A methionine on a strand near the end of the target chain sits in the middle of this site, with helices and loops nearby. The target is an NAD-dependent epimerase/dehydratase family protein from Lactobacillus paragasseri, possibly just one domain of it, and the binder is a nanobody.

Target sequence: MRVLVIGGAGYIGSHAVRKLIEKGNDVVVLDSLYTGHRKAVDKKAKFYQGDIEDTNLVSKILRDENIDAVMHFAAY

Starting nanobody: QVQLQESGGGLVQPGGSLRLSCAASGSFFRLTSMGWYRQDPGKGRELVALIIGDDRTFYAGSVKGRFTISRDNAKNTVYLEMSSLKPEDTAVYYCNANVLSRDFDVLTFWGQGTQVTVSS

Backbone model:
Amino acid sequence: MRVLVIGGAGYIGSHAVRKLIEKGNDVVVLDSLYTGHRKAVDKKAKFYQGDIEDTNLVSKILRDENIDAVMHFAAY
Amino acid sequence: QVQLQESGGGLVQPGGSLRLSCAASGSFFRLTSMGWYRQDPGKGRELVALIIGDDRTFYAGSVKGRFTISRDNAKNTVYLEMSSLKPEDTAVYYCNANVLSRDFDVLTFWGQGTQVTVSS
Repeated sequence: MRVLVIGGAGYIGSHAVRKLIEKGNDVVVLDSLYTGHRKAVDKKAKFYQGDIEDTNLVSKILRDENIDAVMHFAAY
Repeated sequence: QVQLQESGGGLVQPGGSLRLSCAASGSFFRLTSMGWYRQDPGKGRELVALIIGDDRTFYAGSVKGRFTISRDNAKNTVYLEMSSLKPEDTAVYYCNANVLSRDFDVLTFWGQGTQVTVSS
């Protein structure tokens, strides 16, 4: 599956990203990097820097990456 | 384990309206998102609408302004209100839920699908 992980550079989200990749999924990450760290994101994940409140960006990612499932791990 | 029960599909004329419901039941550690996908025969599944933990909503461009996703947290139920329906909205509509297990596994659940047919 192609999975979008919003907040995927944070503590819980980056662990979820690694688990999804280990299970054979294609992972896309959206994170503002306000509290998360880019280095925490598995190198196999495609990364977008941005805020969940940017609804145009999120909708574009959902379309362009053919996302099958979404996970959201709030930092705030 | 999460089970999703969809309802509300059917046959409607162009310009009409339908309301889909998806009730979630079972046990889970953390529900992260729910949404609606649709699929034409022989094609891939397309995201229609998404609602996430803080009730933010996102829509496919083709349905924005016509469809509304909402959630009743007391009933663990998600709704898709479809208006101004077009023949191209004809598809099987699937409810989707994503959860986090206590072992940090990400689990994805799907409903059985409900047929929506928009026919002139």

That methionine is the target's Met71. Numbering runs sequentially along each chain and follows no antibody scheme. Every change is made in the binder, and the starting design is the first lead. All structures and effects on binding are computed, not measured.

## Position 108

What does Thr108Trp do in CDR3, where the threonine rests against the target's Met1? Predicted affinity is about the same, so the lead stays. The tryptophan reaches the target's Val3 and Leu20 as well, but the extra nonpolar contact brings no evident benefit.

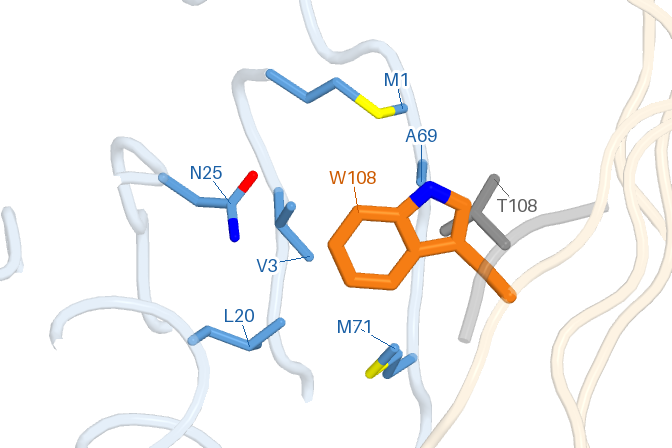
Thr108Trp beside the target's Met1, Val3 and Leu20, with the old side chain gray, the new one orange and target residues blue. Here and below, any dashes link polar atoms that lie close in one sampled model; a bond that most other predictions lack is treated as absent in the text.

## Position 32

Does Thr32Ser matter, given that this CDR1 threonine lies against the target's Met71? Predicted affinity hardly moves. Serine keeps that contact and hydrogen-bonds to the backbone of the target's His72, so the threonine's methyl group appears dispensable.

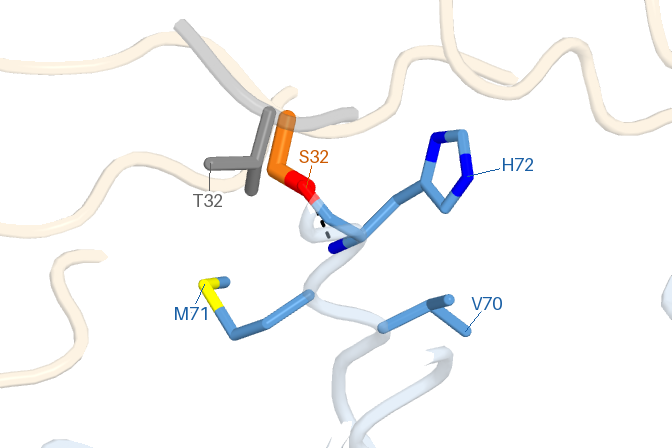
Thr32Ser with the target's Val70, Met71 and His72.

## Positions 31 and 108

What about Leu31Ile + Thr108Asp, when the CDR1 leucine has no steady partner and the threonine touches the target's Met1? The pair leaves predicted affinity essentially level. Ile31 finds no partner either, and Asp108 still touches Met1, so both residues behave much like those they replace.

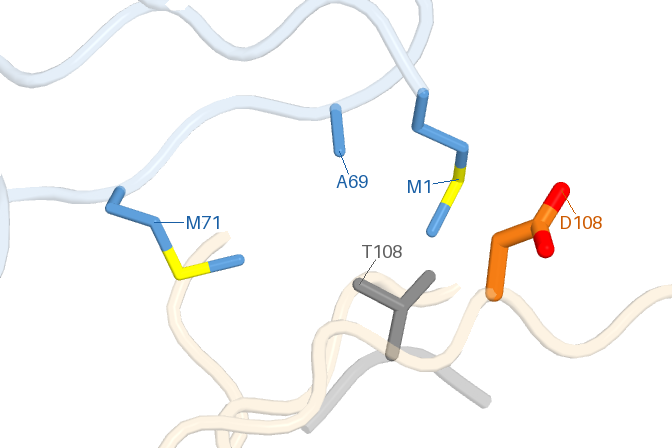
Thr108Asp near the target's Met1, Ala69 and Met71.

## Positions 33 and 56

Ser33, in CDR1, hydrogen-bonds to the backbone of the target's Val70. Arg56, in CDR2, lies on the target's Ile52 and forms a salt bridge with its Glu53. What follows from Ser33Ala + Arg56Leu?

Predicted affinity is similar, and the starting design remains the current lead. Both polar links go, though Leu56 still covers Ile52, and the binder's Thr32 takes up a bond to the Val70 backbone. Gains and losses may be cancelling.

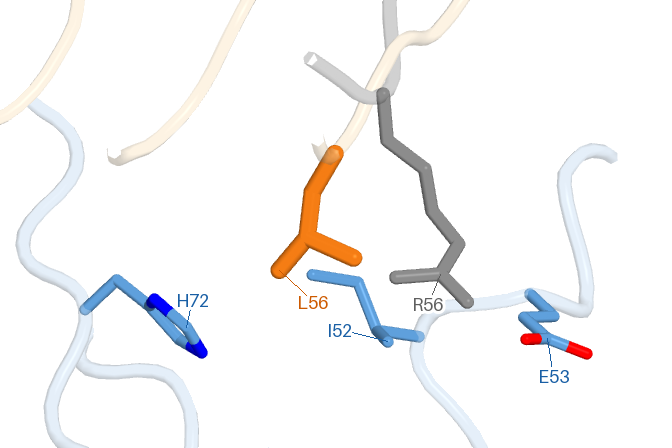
Arg56Leu with the target's Ile52, Glu53 and His72.

## Position 59

Is Tyr59Glu felt at the edge of CDR2, where the tyrosine only grazes the target's Ser59? There is no real change in predicted affinity. The glutamate has no steady contact and probably lies too far out to matter, although some contacts shift elsewhere.

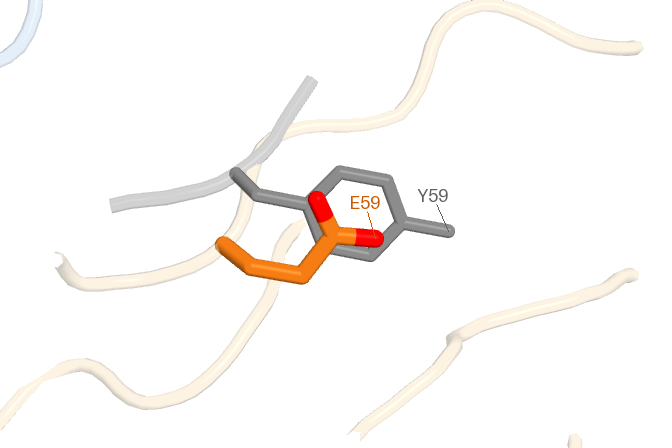
Tyr59Glu, with no target residue close enough to be drawn.

## Position 105

Asp105, in CDR3, forms a salt bridge with the target's Lys23, so what happens with Asp105Gln? Predicted affinity holds roughly steady. The glutamine loses touch with the target, which suggests the bridge is worth little, as is common for charge pairs exposed to water.

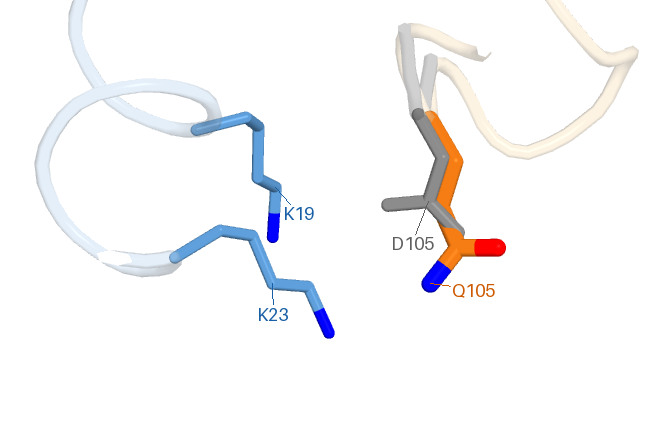
Asp105Gln near the target's Lys19 and Lys23.

## Position 33

How does Ser33Ala fare alone, removing the hydroxyl that bonds to the target's Val70 backbone? Predicted affinity is higher, and this design becomes the current lead.

Ala33 only brushes Val70, while the binder's Thr32 bonds to that backbone and its Leu100 settles against the target's Met71. Alanine may let the loops seat better, though those contacts also appear in designs with no gain. Since Ser33Ala brings no advantage alongside Arg56Leu, the arginine seems worth keeping.

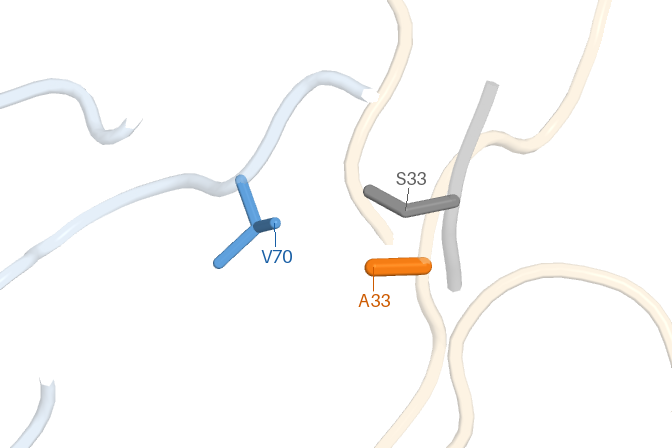
Ser33Ala beside the target's Val70.

## Position 104

In the current lead, CDR3's Phe104 lies along a target helix, touching His15, Ala16, Lys19 and Lys23. Where does Phe104Asn take us? Predicted affinity is lower. The asparagine makes no steady contact, and the binder's Thr32 loses its hold on the strand. A small polar group probably cannot replace a ring that covers an alanine and the carbon stems of two lysines.

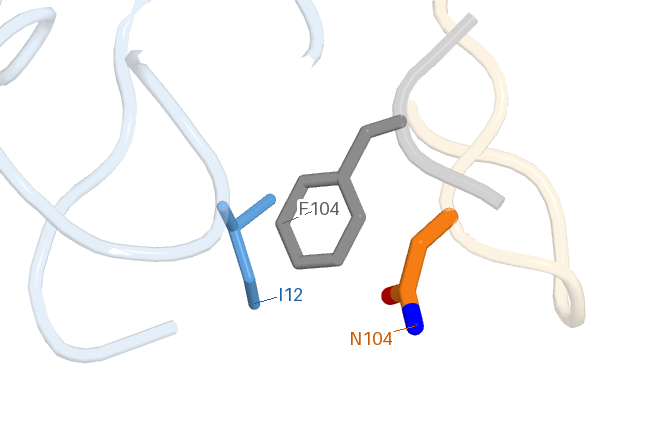
Phe104Asn near the target's Ile12, with the old binder laid onto the new pose.

## Positions 32 and 98

Thr32 and CDR3's Asn98 both hydrogen-bond to the target's Val70 backbone, and they touch its Met71 and Ala69 respectively. What comes of Thr32Val + Asn98Leu?

Predicted affinity is far lower, and no reliable binding pose emerges. Neither new side chain can hydrogen-bond, so the strand's polar backbone may be left without partners. This design cannot divide the loss between the two changes.

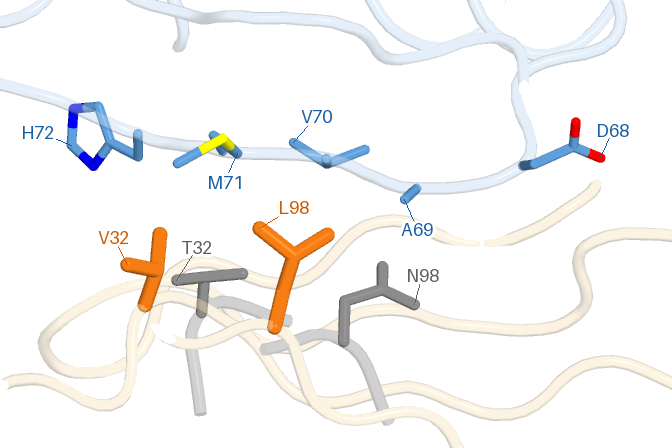
Thr32Val + Asn98Leu along the target's Asp68 to His72.

## Positions 52 and 108

The binder's Ile52, in CDR2, touches the target's Val70 and His72, while Thr108 touches its Met1. What does Ile52Val + Thr108Asn bring?

The pair gives higher predicted affinity and takes over as the current lead, with Ala33 retained. Val52 keeps the Val70 contact, and Asn108 keeps Met1 while adding a hydrogen bond to the backbone of the target's Asp68. That bond is a plausible reason, but neither change is tested alone.

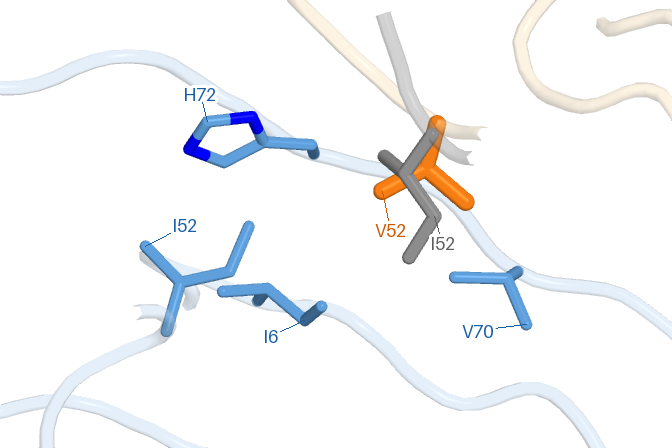
The binder's Ile52Val among the target's Ile6, Ile52, Val70 and His72.

## Positions 53 and 100

How does Gly53Ser + Leu100Ile play out, where the CDR2 glycine skims the target's His72 and the CDR3 leucine presses on its Met71? Predicted affinity comes out lower. Ser53 has no steady partner and Ile100 still meets Met71, but the binder's Val52 and Val106 lose their contacts with that strand. Either change could be disturbing the fit.

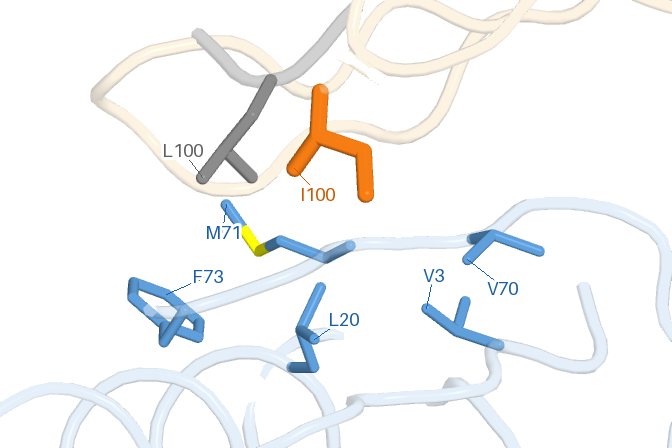
Leu100Ile near the target's Val3, Leu20, Val70, Met71 and Phe73.

## Position 106

Val106, in CDR3, nestles against the target's Met1, Val3 and Met71. What is the effect of Val106Thr, which swaps a methyl for a hydroxyl? Predicted affinity is much lower, with no trustworthy pose. The shape is nearly identical, so the likely cost is burying a polar group among nonpolar side chains.

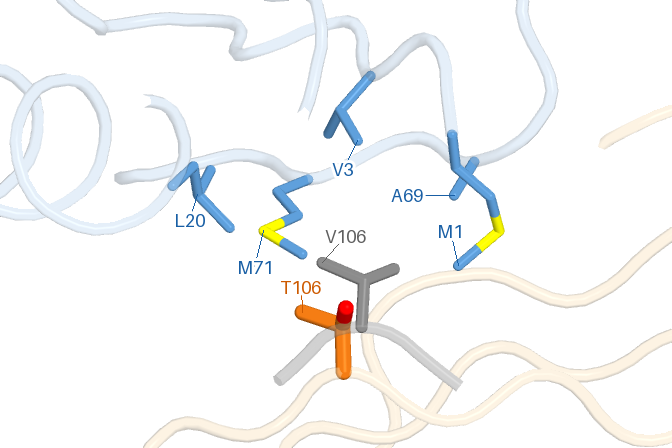
Val106Thr, laid onto the earlier design's pose, among the target's Met1, Val3, Leu20, Ala69 and Met71.

## Position 32

And the opposite swap, Thr32Val, at a residue that touches the target's Met71 and bonds to its Val70 backbone? This design has far lower predicted affinity, and the model cannot place it with confidence. One change is thus enough, with Asn98 intact. Since serine was tolerated in the starting design, the hydroxyl appears to be what matters.

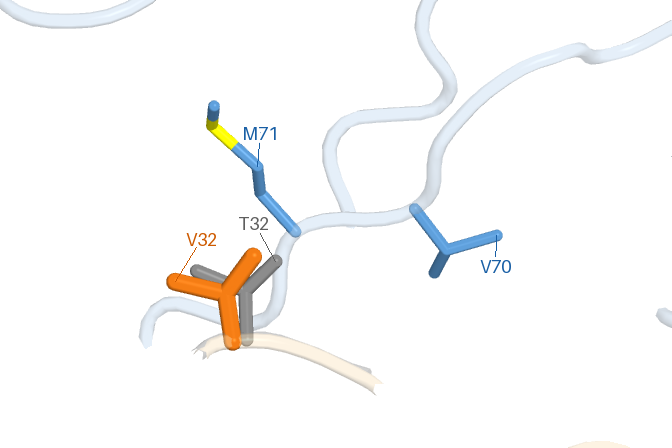
Thr32Val beside the target's Val70 and Met71.

## Position 58

What does Phe58Leu do in CDR2, where the ring spans the target's Thr55, Val58 and Leu62? Predicted affinity is lower. Leucine keeps Val58 and touches the target's Ile52 but leaves the other two, so this helix face probably suits a broad ring.

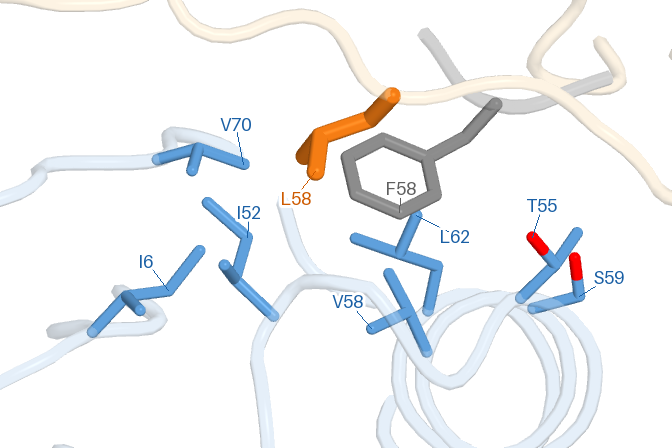
Phe58Leu near the target's Ile52, Thr55, Val58 and Leu62.

## Position 106

How does Val106Ile, one carbon larger, sit where valine meets the target's Met1, Val3 and Met71? The result is lower predicted affinity. Isoleucine keeps those partners and adds the target's Leu20 and Ala69, so lost contact is not the explanation. The pocket may simply be too snug.

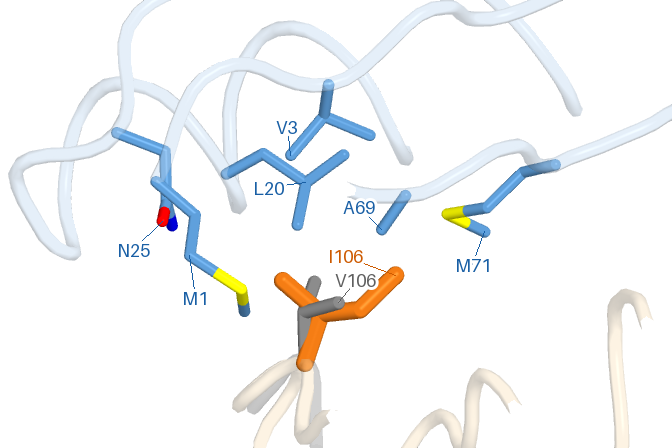
Val106Ile among the target's Met1, Val3, Leu20, Ala69 and Met71.

## Positions 33 and 58

Ala33 lightly touches the target's Val70, and Phe58 covers its Thr55, Val58 and Leu62. What happens under Ala33Pro + Phe58Leu?

Predicted affinity is lower than the current lead's. Pro33 only grazes the target's Val70 and His72, Leu58 again shifts toward its Ile52, and the binder's Thr32 loses its strand contacts. Proline may distort CDR1, but Phe58Leu is unfavorable alone, so the proline's share is unclear.

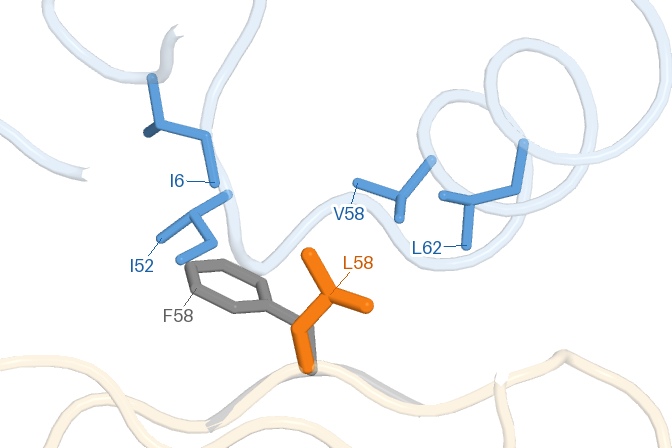
Phe58Leu near the target's Ile52, Val58 and Leu62, with the old binder laid onto the new pose.

## Position 30

Arg30, in CDR1, makes only glancing contact with the target's Phe73. What does Arg30Trp make of that? Predicted affinity is higher, and the change is carried into a new lead. Trp30 packs against Phe73, and pairing two aromatic side chains probably outweighs the contacts that fade between CDR3 and the target's His15 and Met71.

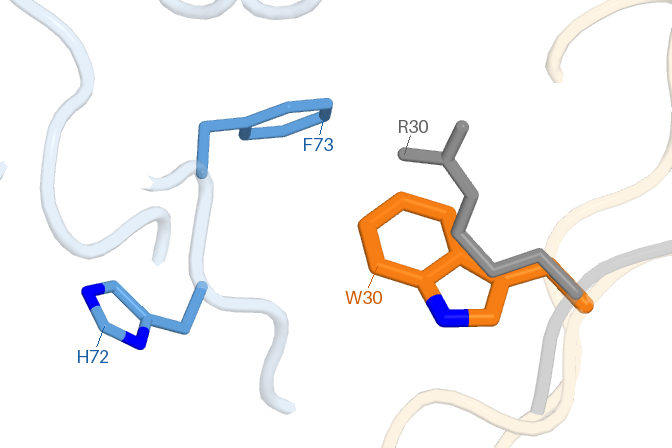
Arg30Trp beside the target's His72 and Phe73.

## Position 103

Asp103, in CDR3, hydrogen-bonds to the target's Lys23 through its own backbone. Does Asp103Gly make a difference? Predicted affinity ends up lower, and the lead stands. Glycine scarcely meets Lys23, perhaps because it loosens the loop or removes a negative charge near the lysine.

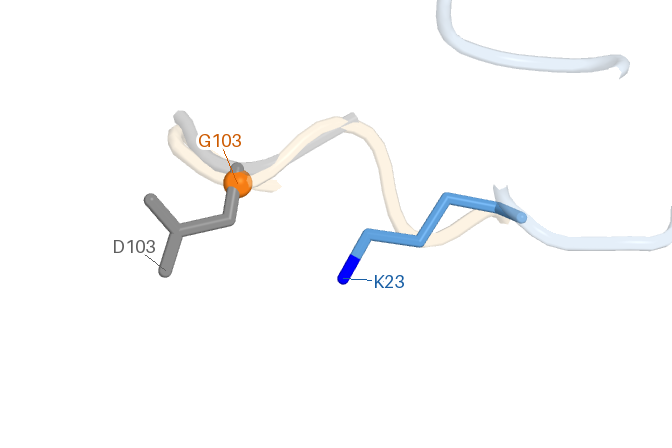
Asp103Gly beside the target's Lys23.

## What the target wants

The best design overall carries Arg30Trp + Ser33Ala + Ile52Val + Thr108Asn. Its modelled interface is confident, and its predicted affinity is far higher than the starting design's.

Final nanobody: QVQLQESGGGLVQPGGSLRLSCAASGSFFWLTAMGWYRQDPGKGRELVALIVGDDRTFYAGSVKGRFTISRDNAKNTVYLEMSSLKPEDTAVYYCNANVLSRDFDVLNFWGQGTQVTVSS

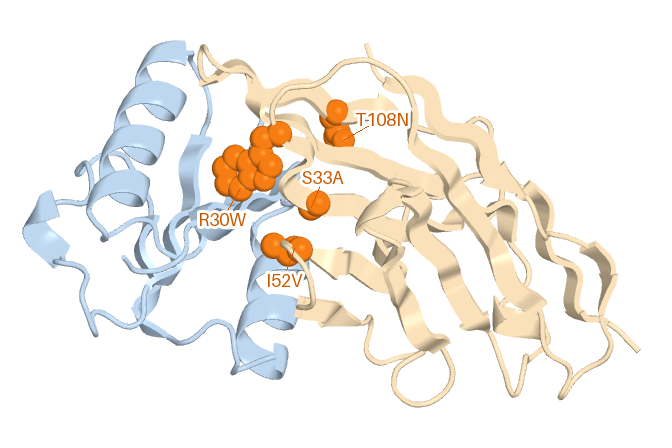
The whole final complex, with the target pale blue, the binder pale orange and the side chains that differ from the start as orange spheres.

The predictions favor polar partners for the target's strand backbone, surrounded by well-fitted nonpolar packing. At Val70, that means a hydroxyl at binder position 32, with alanine beside it at 33. The binder's Asn98 bonds to the same target residue and its Asn108 to the backbone of Asp68, though neither is tested alone, nor is Val52.

They also favor valine at binder position 106, against the target's Met1 and Val3, and aromatic rings at three places: Trp30 on the target's Phe73, Phe58 on its Thr55 to Leu62 helix, and Phe104 on its Ala16 and Lys19. The binder's Asp103, and probably Arg56, are worth keeping, while positions 59 and 105 look forgiving.

By these predictions, the things to avoid are losing the hydroxyl at 32, a polar or larger side chain at 106, smaller replacements for the rings at 58 and 104, and glycine at 103.